# Side-chain swaps in a minibinder against Endonuclease V

The binder covered a largely hydrophobic surface of Endonuclease V from a Candidatus Woesearchaeota archaeon, formed by several helices and neighbouring loops and edged with charged residues. All structures and outcomes described here were model predictions, not experimental findings.

Target sequence: MIDFDKLREEQTRLSKSVIIADRFRKVETIAGIDQSYMGNDIISCIVVCNAKTLEVIETQSATVPSMIPYKPGFLAYREMPAMIEAFGKLENSPDIILVDGHGITHPRKMGIATHVGLVLGRPTIGIAQSLITGNIENGKIFIDNELRGFEVRTKEHARVLYVSPGHMVSLGASLKIVQDCLRHPHKLPEPLHLAHKAARRELKERREVKAVN

Starting binder: GQEEEYFNYLVRKLRRFKRLLKKARKERDDDEEDEERLERQLERQRRFFKILLDIYEEEVDEEEDE

Folding the sequences together gives this model.
């Protein structure tokens, strides 16, 4: 039985190290990172793009087993090992990483985008498709009376995205960077859209290999 | 099986981060903040994987009567 109280304590301790200010000199490359699941195997794919053209520079993936069940607010403990492995394969270090999941829009300011940013020492932005907690006022997400992120509608008639800083990115920059990465008609900012596609393709390929073998 | 694969993966990762930390500490000069940031990054990764291993070991111990 997993002791989530210990995990909450760790998240709270780490939250003191989160930096919500711009700690990057330039934005020449932006990566997206997303996961897919094959049973207990977690597949993570990272796609590094040119920030201006949104063309792909590099794609890497890793697959890691996990015995951690899904629980809201603790996604990082399931998915982060695979993310760290995929990131470690990169030859091109991204200036910003767009992460599928929350940044500081989290009860303890430790969504998966923030956690992976701290662990990797990299600027990160969280992009989630559902809200964990918080109140929304005029497109702004508040938790404990603190502005933590933004609702962003990127595609008409689709559910909004919830954008928040992860680590080493300011509130304003997180919104602007995401908006600059939008490529019609995709709902997700392009590097994350591409990472999502890569993760689904990797899952499909691995299912085909298991079926033959 | 899958539990053994997961455990072996966690142990291997912890050993790797411990080796990388040992190397970084030995090669550290007093003049580079980038080296201090690398050491901090590696320690956070090591701690993260240690937590995962502790969770797994606590689950295994609870299922085995000793």
């Amino acid at each position: 039985m997993i002791d989530f109280d210990k995990l909450r304590e760790e998240q709270t301790r780490l939250s003191k190290s989160v930096i919500i200010a711009d700690r990057f000199r330039k934005v020449e490359t932006i990566a997206g990172i997303d996961q897919s699941y094959m049973g207990n195997d977690i597949i993570s794919c990272i796609v590094v793009c040119n920030a201006k053209t949104l063309e792909v520079i590099e794609t890497q993936s890793a697959t890691v087993p996990s015995m951690i069940p899904y629980k809201p607010g603790f996604l990082a403990y399931r998915e982060m090992p695979a993310m760290i492995e995929a990131f470690g394969k990169l030859e091109n270090s991204p200036d910003i990483i767009l992460v599928d999941g929350h940044g500081i829009t989290h009860p303890r300011k430790m969504g998966i985008a923030t956690h992976v940013g701290l662990v990797l020492g990299r600027p990160t932005i969280g992009i989630a498709q559902s809200l964990i907690t918080g109140n929304i006022e005029n497109g702004k997400i508040f938790i404990d009376n603190e502005l933590r992120g933004f609702e962003v509608r990127t595609k008409e008639h689709a559910r909004v995205l919830y954008v928040s800083p992860g680590h080493m990115v300011s509130l304003g920059a997180s919104l602007k960077i995401v908006q600059d990465c939008l490529r019609h008609p995709h709902k997700l900012p392009e590097p994350l859209h591409l990472a999502h596609k890569a993760a689904r393709r990797e899952l499909k390929e691995r299912r085909e290999v298991k079926a033959v073998n | 099986g899958q539990e053994e694969e997961y455990f072996n993966y966690l142990v291997r990762k912890l050993r790797r981060f411990k080796r990388l930390l040992k190397k970084a500490r030995k090669e550290r000069d007093d003049d580079e903040e980038d080296e201090e940031r690398l050491e901090r990054q590696l320690e956070r990764q090591r701690r993260f994987f240690k937590i995962l291993l502790d969770i797994y070991e606590e689950e295994v111990d609870e299922e085995e009567d000793e």

The 66-residue binder met this surface with two helices. Each candidate was compared with the parent sequence, meaning the best design up to that point.

## K13H and L52F

K13, on binder helix 1, formed a salt bridge with target E85, while L52, on helix 2, touched target I68, Y77 and P81. The candidate ranked far lower. No reliable pose emerged, but histidine may have weakened the bridge, or phenylalanine crowded the leucine's site.

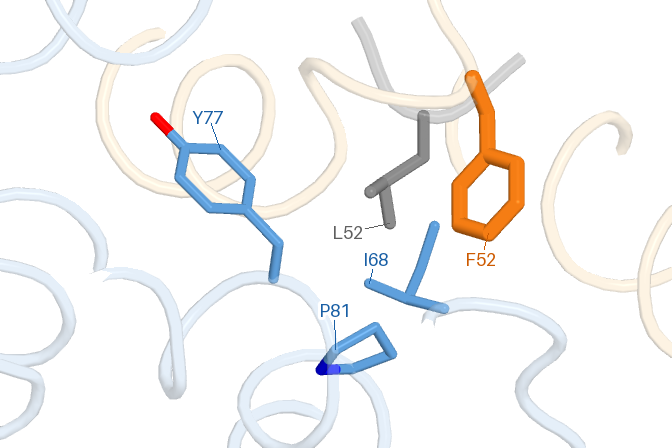
L52F laid onto the parent's pose beside target I68, Y77 and P81, with the old side chain gray, the new one orange and target residues blue. Only one of the repeated predictions is pictured each time, with dashes for its possible hydrogen bonds; the description keeps to bonds found in a majority of the models.

## Q45H and R47K

On helix 2, Q45 hydrogen-bonded to the backbone of target V119, and R47 paired with target E10 near target R13. The predicted effect was strongly negative. The binder could not be placed with confidence, leaving the cause unresolved.

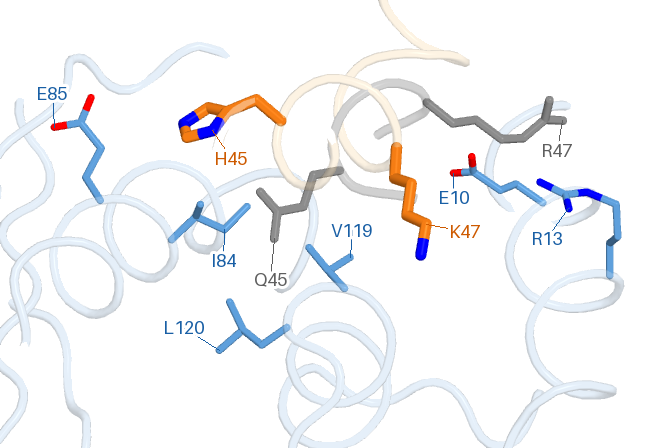
Q45H and R47K near target E10, R13 and V119.

## I51F and E59I

Further along helix 2, I51 touched target E10, and E59 touched target M1. The modelled interface improved, and this candidate became the parent sequence. F51 additionally reached target L7 and Y77, and I59 added target I2. Together, these hydrophobic contacts probably outweighed the loss of binder R47's salt bridge and R44's hydrogen bond.

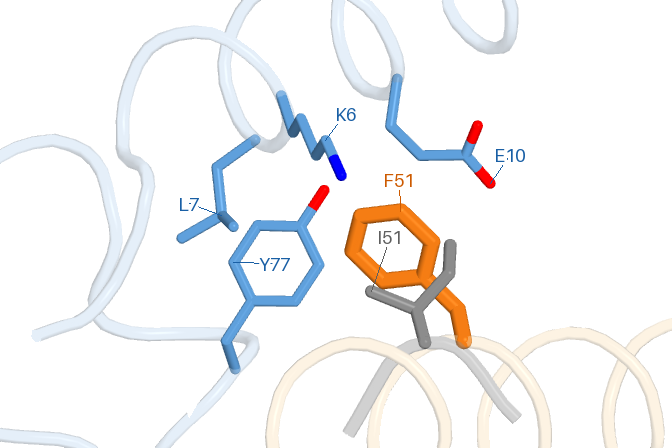
I51F among target K6, L7, E10 and Y77.

## K13H and E58W

Both swaps replaced salt-bridging residues: K13 paired with target E85, and E58 with target K6. This candidate ranked far lower and lacked a dependable pose. K13H had now appeared in two poor candidates, which suggested that the lysine mattered without isolating its role.

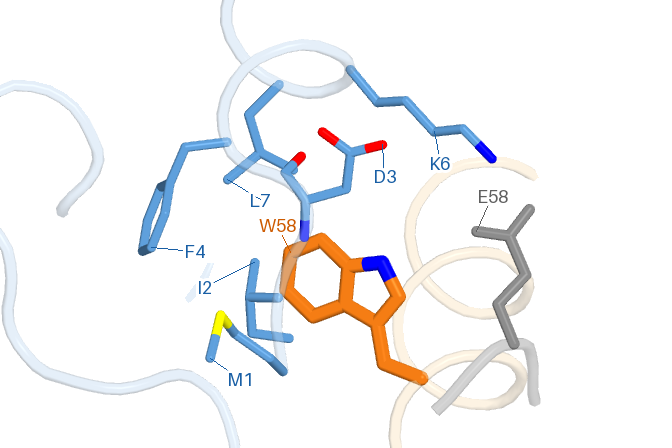
E58W laid onto the parent's pose near target M1, I2 and K6.

## Y9K and L52V

Y9, on helix 1, lay against target V64, P65 and P81 and hydrogen-bonded to E85; L52 touched target I68 and Y77. The modelled interface deteriorated sharply. K9 made no lasting contact, and V52 touched target M67 and I68 but not Y77. Losing the ring and shortening the leucine may both have reduced packing.

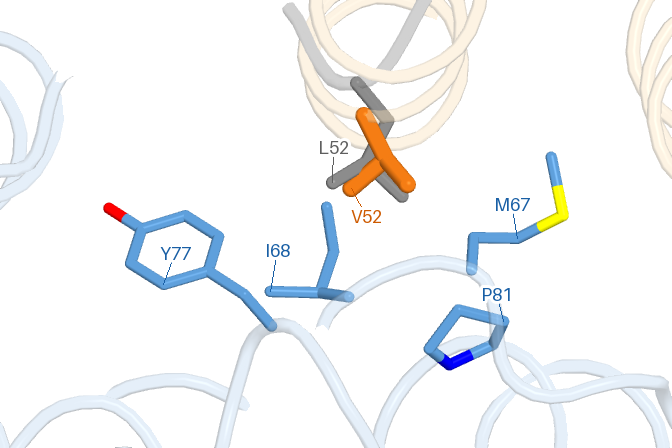
L52V with target M67, I68, Y77 and P81.

## F49A and I55L

On helix 2, F49 covered target P81 and I84, and I55 met target I2, K6 and L7. The swaps had a large negative predicted effect. A49 no longer engaged the target, and L55 retained only target I2, so the candidate probably buried less hydrophobic surface.

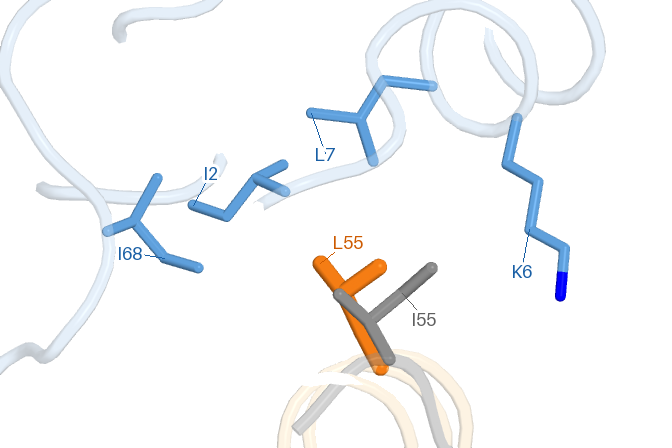
I55L beside target I2, K6, L7 and I68.

## E5P and Q45L

E5 rested on target P65 near the like-charged D41, and Q45 touched target V119. The ranking was essentially unchanged, and the parent sequence was kept. P5 made no steady contact, while L45 added target I84. Relieved repulsion and new packing may have balanced the contacts lost.

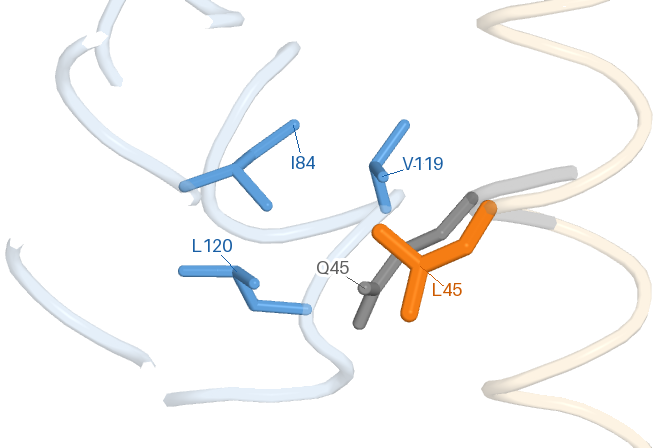
Q45L near target I84, V119 and L120.

## E3K and L52E

E3, early in helix 1, touched target M67, and L52 lay against target I68 and Y77. The candidate ranked far below the parent. Its placement was uncertain, though burying a carboxylate in the leucine's nonpolar site was a plausible cost.

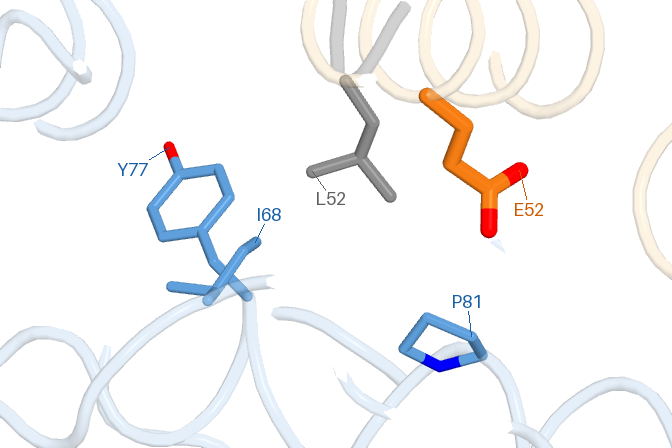
L52E with target I68, Y77 and P81.

## F48Y and F51Y

F48 sat centrally among target Y77, M80, P81, I84 and H115, while F51 touched target L7, E10 and Y77. With both rings hydroxylated, the modelled interface deteriorated greatly. The binder shifted, with Y48 hydrogen-bonding to the backbone of target L120 and Y51 to target E10 and H115. Both rings left target Y77, and the new bonds apparently did not compensate for the lost packing.

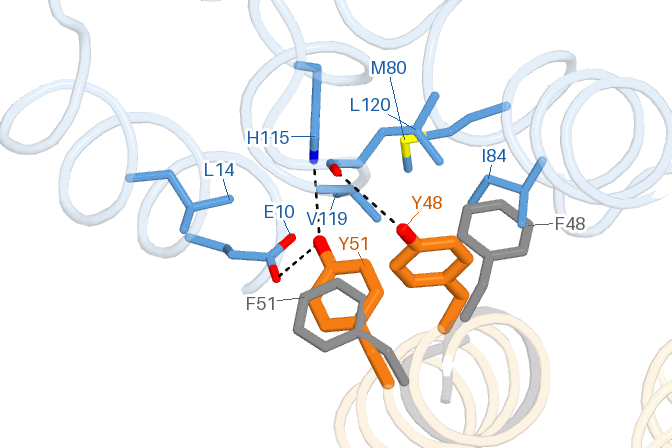
F48Y and F51Y near target E10, H115 and L120, with the parent laid onto the new pose.

## Q45M and F48I

Q45 touched target V119, and F48 occupied the central site around target M80. The predicted effect was markedly negative, and no trustworthy pose was obtained. Branched isoleucine may have filled the ring's site poorly, although methionine could also have contributed.

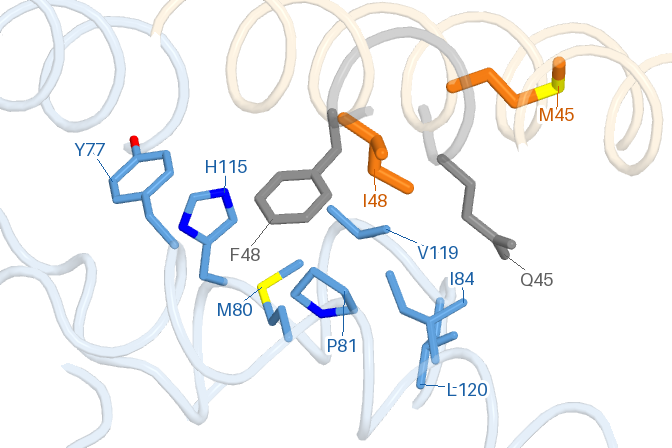
F48I and Q45M laid onto the parent's pose near target Y77, M80 and V119.

## F51M and L52Q

Both original residues touched target Y77, with F51 also meeting target L7 and E10, and L52 target I68. The resulting candidate ranked much lower. M51 touched target K6, L7 and E10, while Q52 only hydrogen-bonded to the backbone of target Y77. Lost packing against that tyrosine was a likely cause.

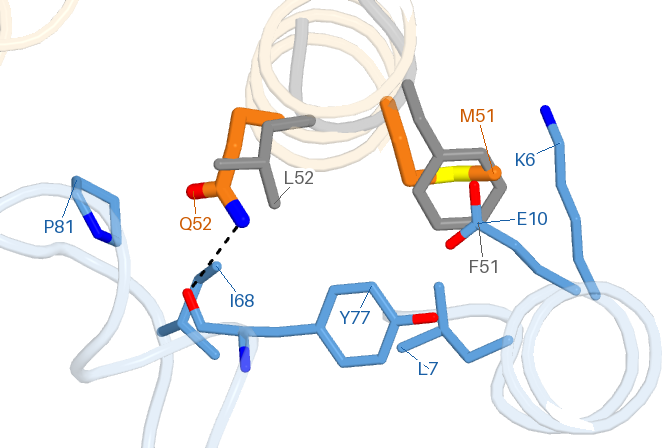
F51M and L52Q with target L7, E10, I68 and Y77.

## F48Y and I59N

F48 filled the central site, and I59 touched target M1 and I2. The predicted effect was neutral, so neither swap was retained. Y48 kept most ring contacts and hydrogen-bonded to the backbone of target A76; N59 bonded to the backbones of target M1 and I2. This tolerance of Y48 suggested that the earlier double-tyrosine penalty came from F51Y or the combination.

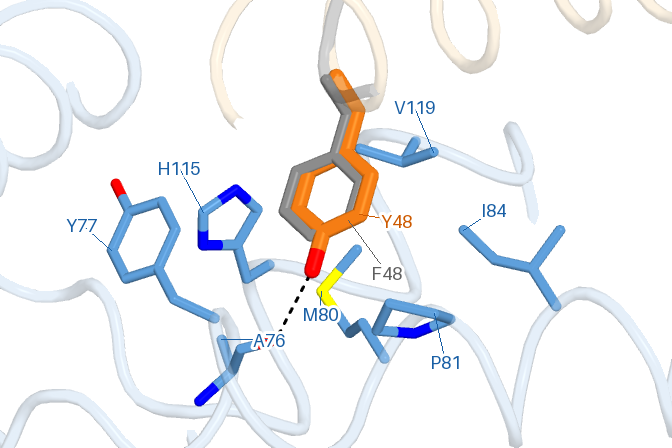
F48Y among target A76, Y77, M80 and I84.

## F48H and I59K

These swaps again replaced the central ring and the isoleucine against target M1 and I2. The candidate ranked about level with the parent sequence, which stayed in place. H48 touched only target Y77 and M80, while K59 kept both neighbours. Position 48 thus seemed to accept several flat rings, and position 59 quite varied chemistry.

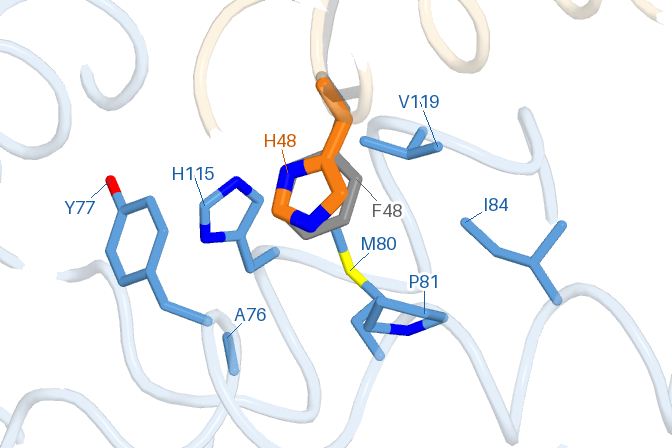
F48H beside target Y77, M80 and P81.

## Q2Y and R44W

Q2, at the start of helix 1, hydrogen-bonded to target N40, and R44, on helix 2, touched target L118. The predicted effect was positive, and both swaps entered the parent sequence. Y2 lay against target N40, P65 and M67, hydrogen-bonding to the D41 side chain and the backbones of N40, D41 and S66. W44 spanned target L14, S17, L118 and V119. Both rings probably covered underused surface, although their contributions were not separated.

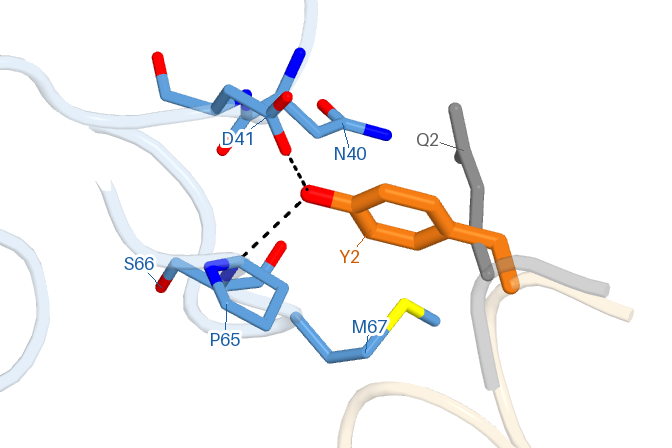
Q2Y with target N40, D41, P65, S66 and M67.

## Y9W and K26E

Y9 touched target V64, P65 and P81 and hydrogen-bonded to E85, whereas binder K26 had no stable target contact. The modelled interface was about as good as before, and neither swap was adopted. W9 touched the same residues without the hydrogen bond, and E26 remained unengaged. Ring packing therefore appeared more important than the hydroxyl.

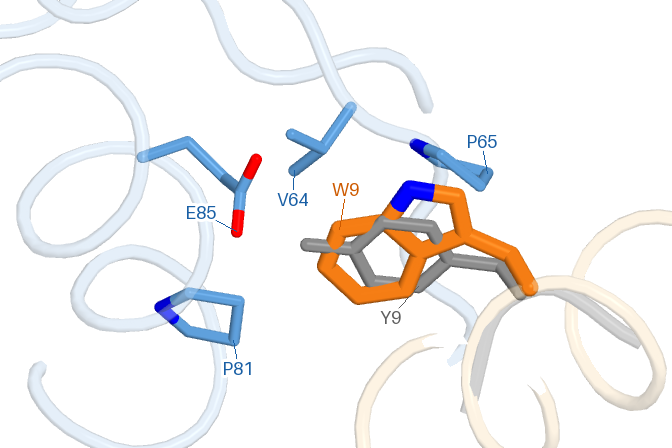
Y9W against target V64, P65, P81 and E85.

## F49H and L52I

F49 rested on target P81 and I84, and L52 on target Y77. This pair ranked far lower, with no well-defined pose to explain why. Histidine's polarity or isoleucine's different branching may have suited these nonpolar sites poorly.

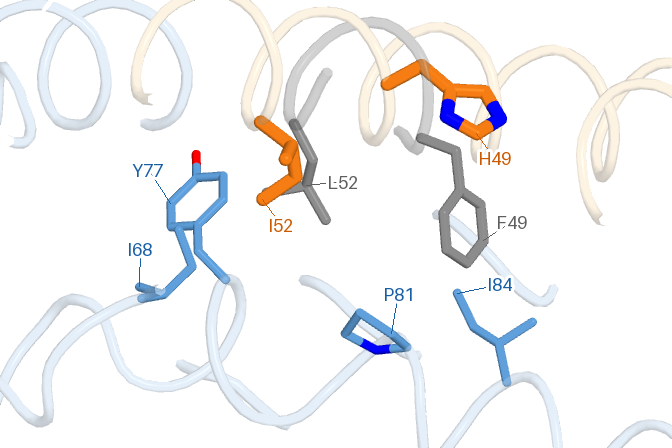
L52I and F49H laid onto the parent's pose near target Y77, P81 and I84.

## Q2Y, R44W, I51F and E59I combined

The best design carried these four swaps, ranked higher than the starting binder and had a confidently predicted interface.

Final sequence: GYEEEYFNYLVRKLRRFKRLLKKARKERDDDEEDEERLERQLEWQRRFFKFLLDIYEEIVDEEEDE

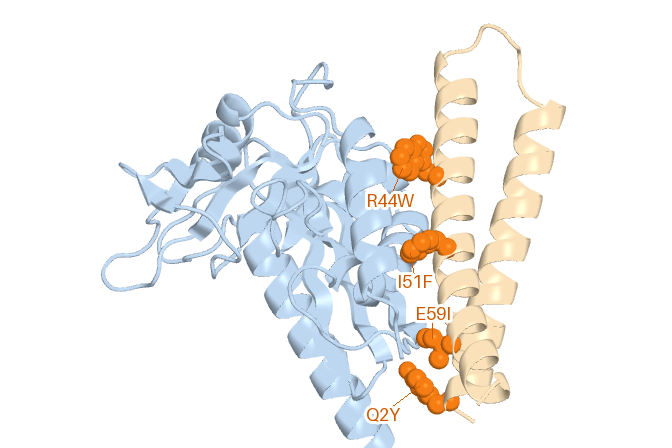
The whole final complex, with the target pale blue, the binder pale orange and side chains differing from the start as orange spheres.

The predictions favored a hydrophobic face on binder helix 2: a flat ring at position 48 against target Y77 and M80, F49 over target P81 and I84, F51 reaching target L7 and Y77, and L52 and I55 alongside. Around this core, they favored aromatic residues at positions 2 and 9, near target P65, and tryptophan at 44, spanning target L14 and V119. Binder position 59 accepted nonpolar, polar and positively charged side chains.

The predictions disfavored candidates that removed the rings at binder positions 9, 48 or 49, put histidine at 49 or tyrosine or methionine at 51, or replaced the salt-bridging K13 or E58. Every candidate that altered L52 also ranked far lower. Because all swaps came in pairs, these single-position preferences remained inferences.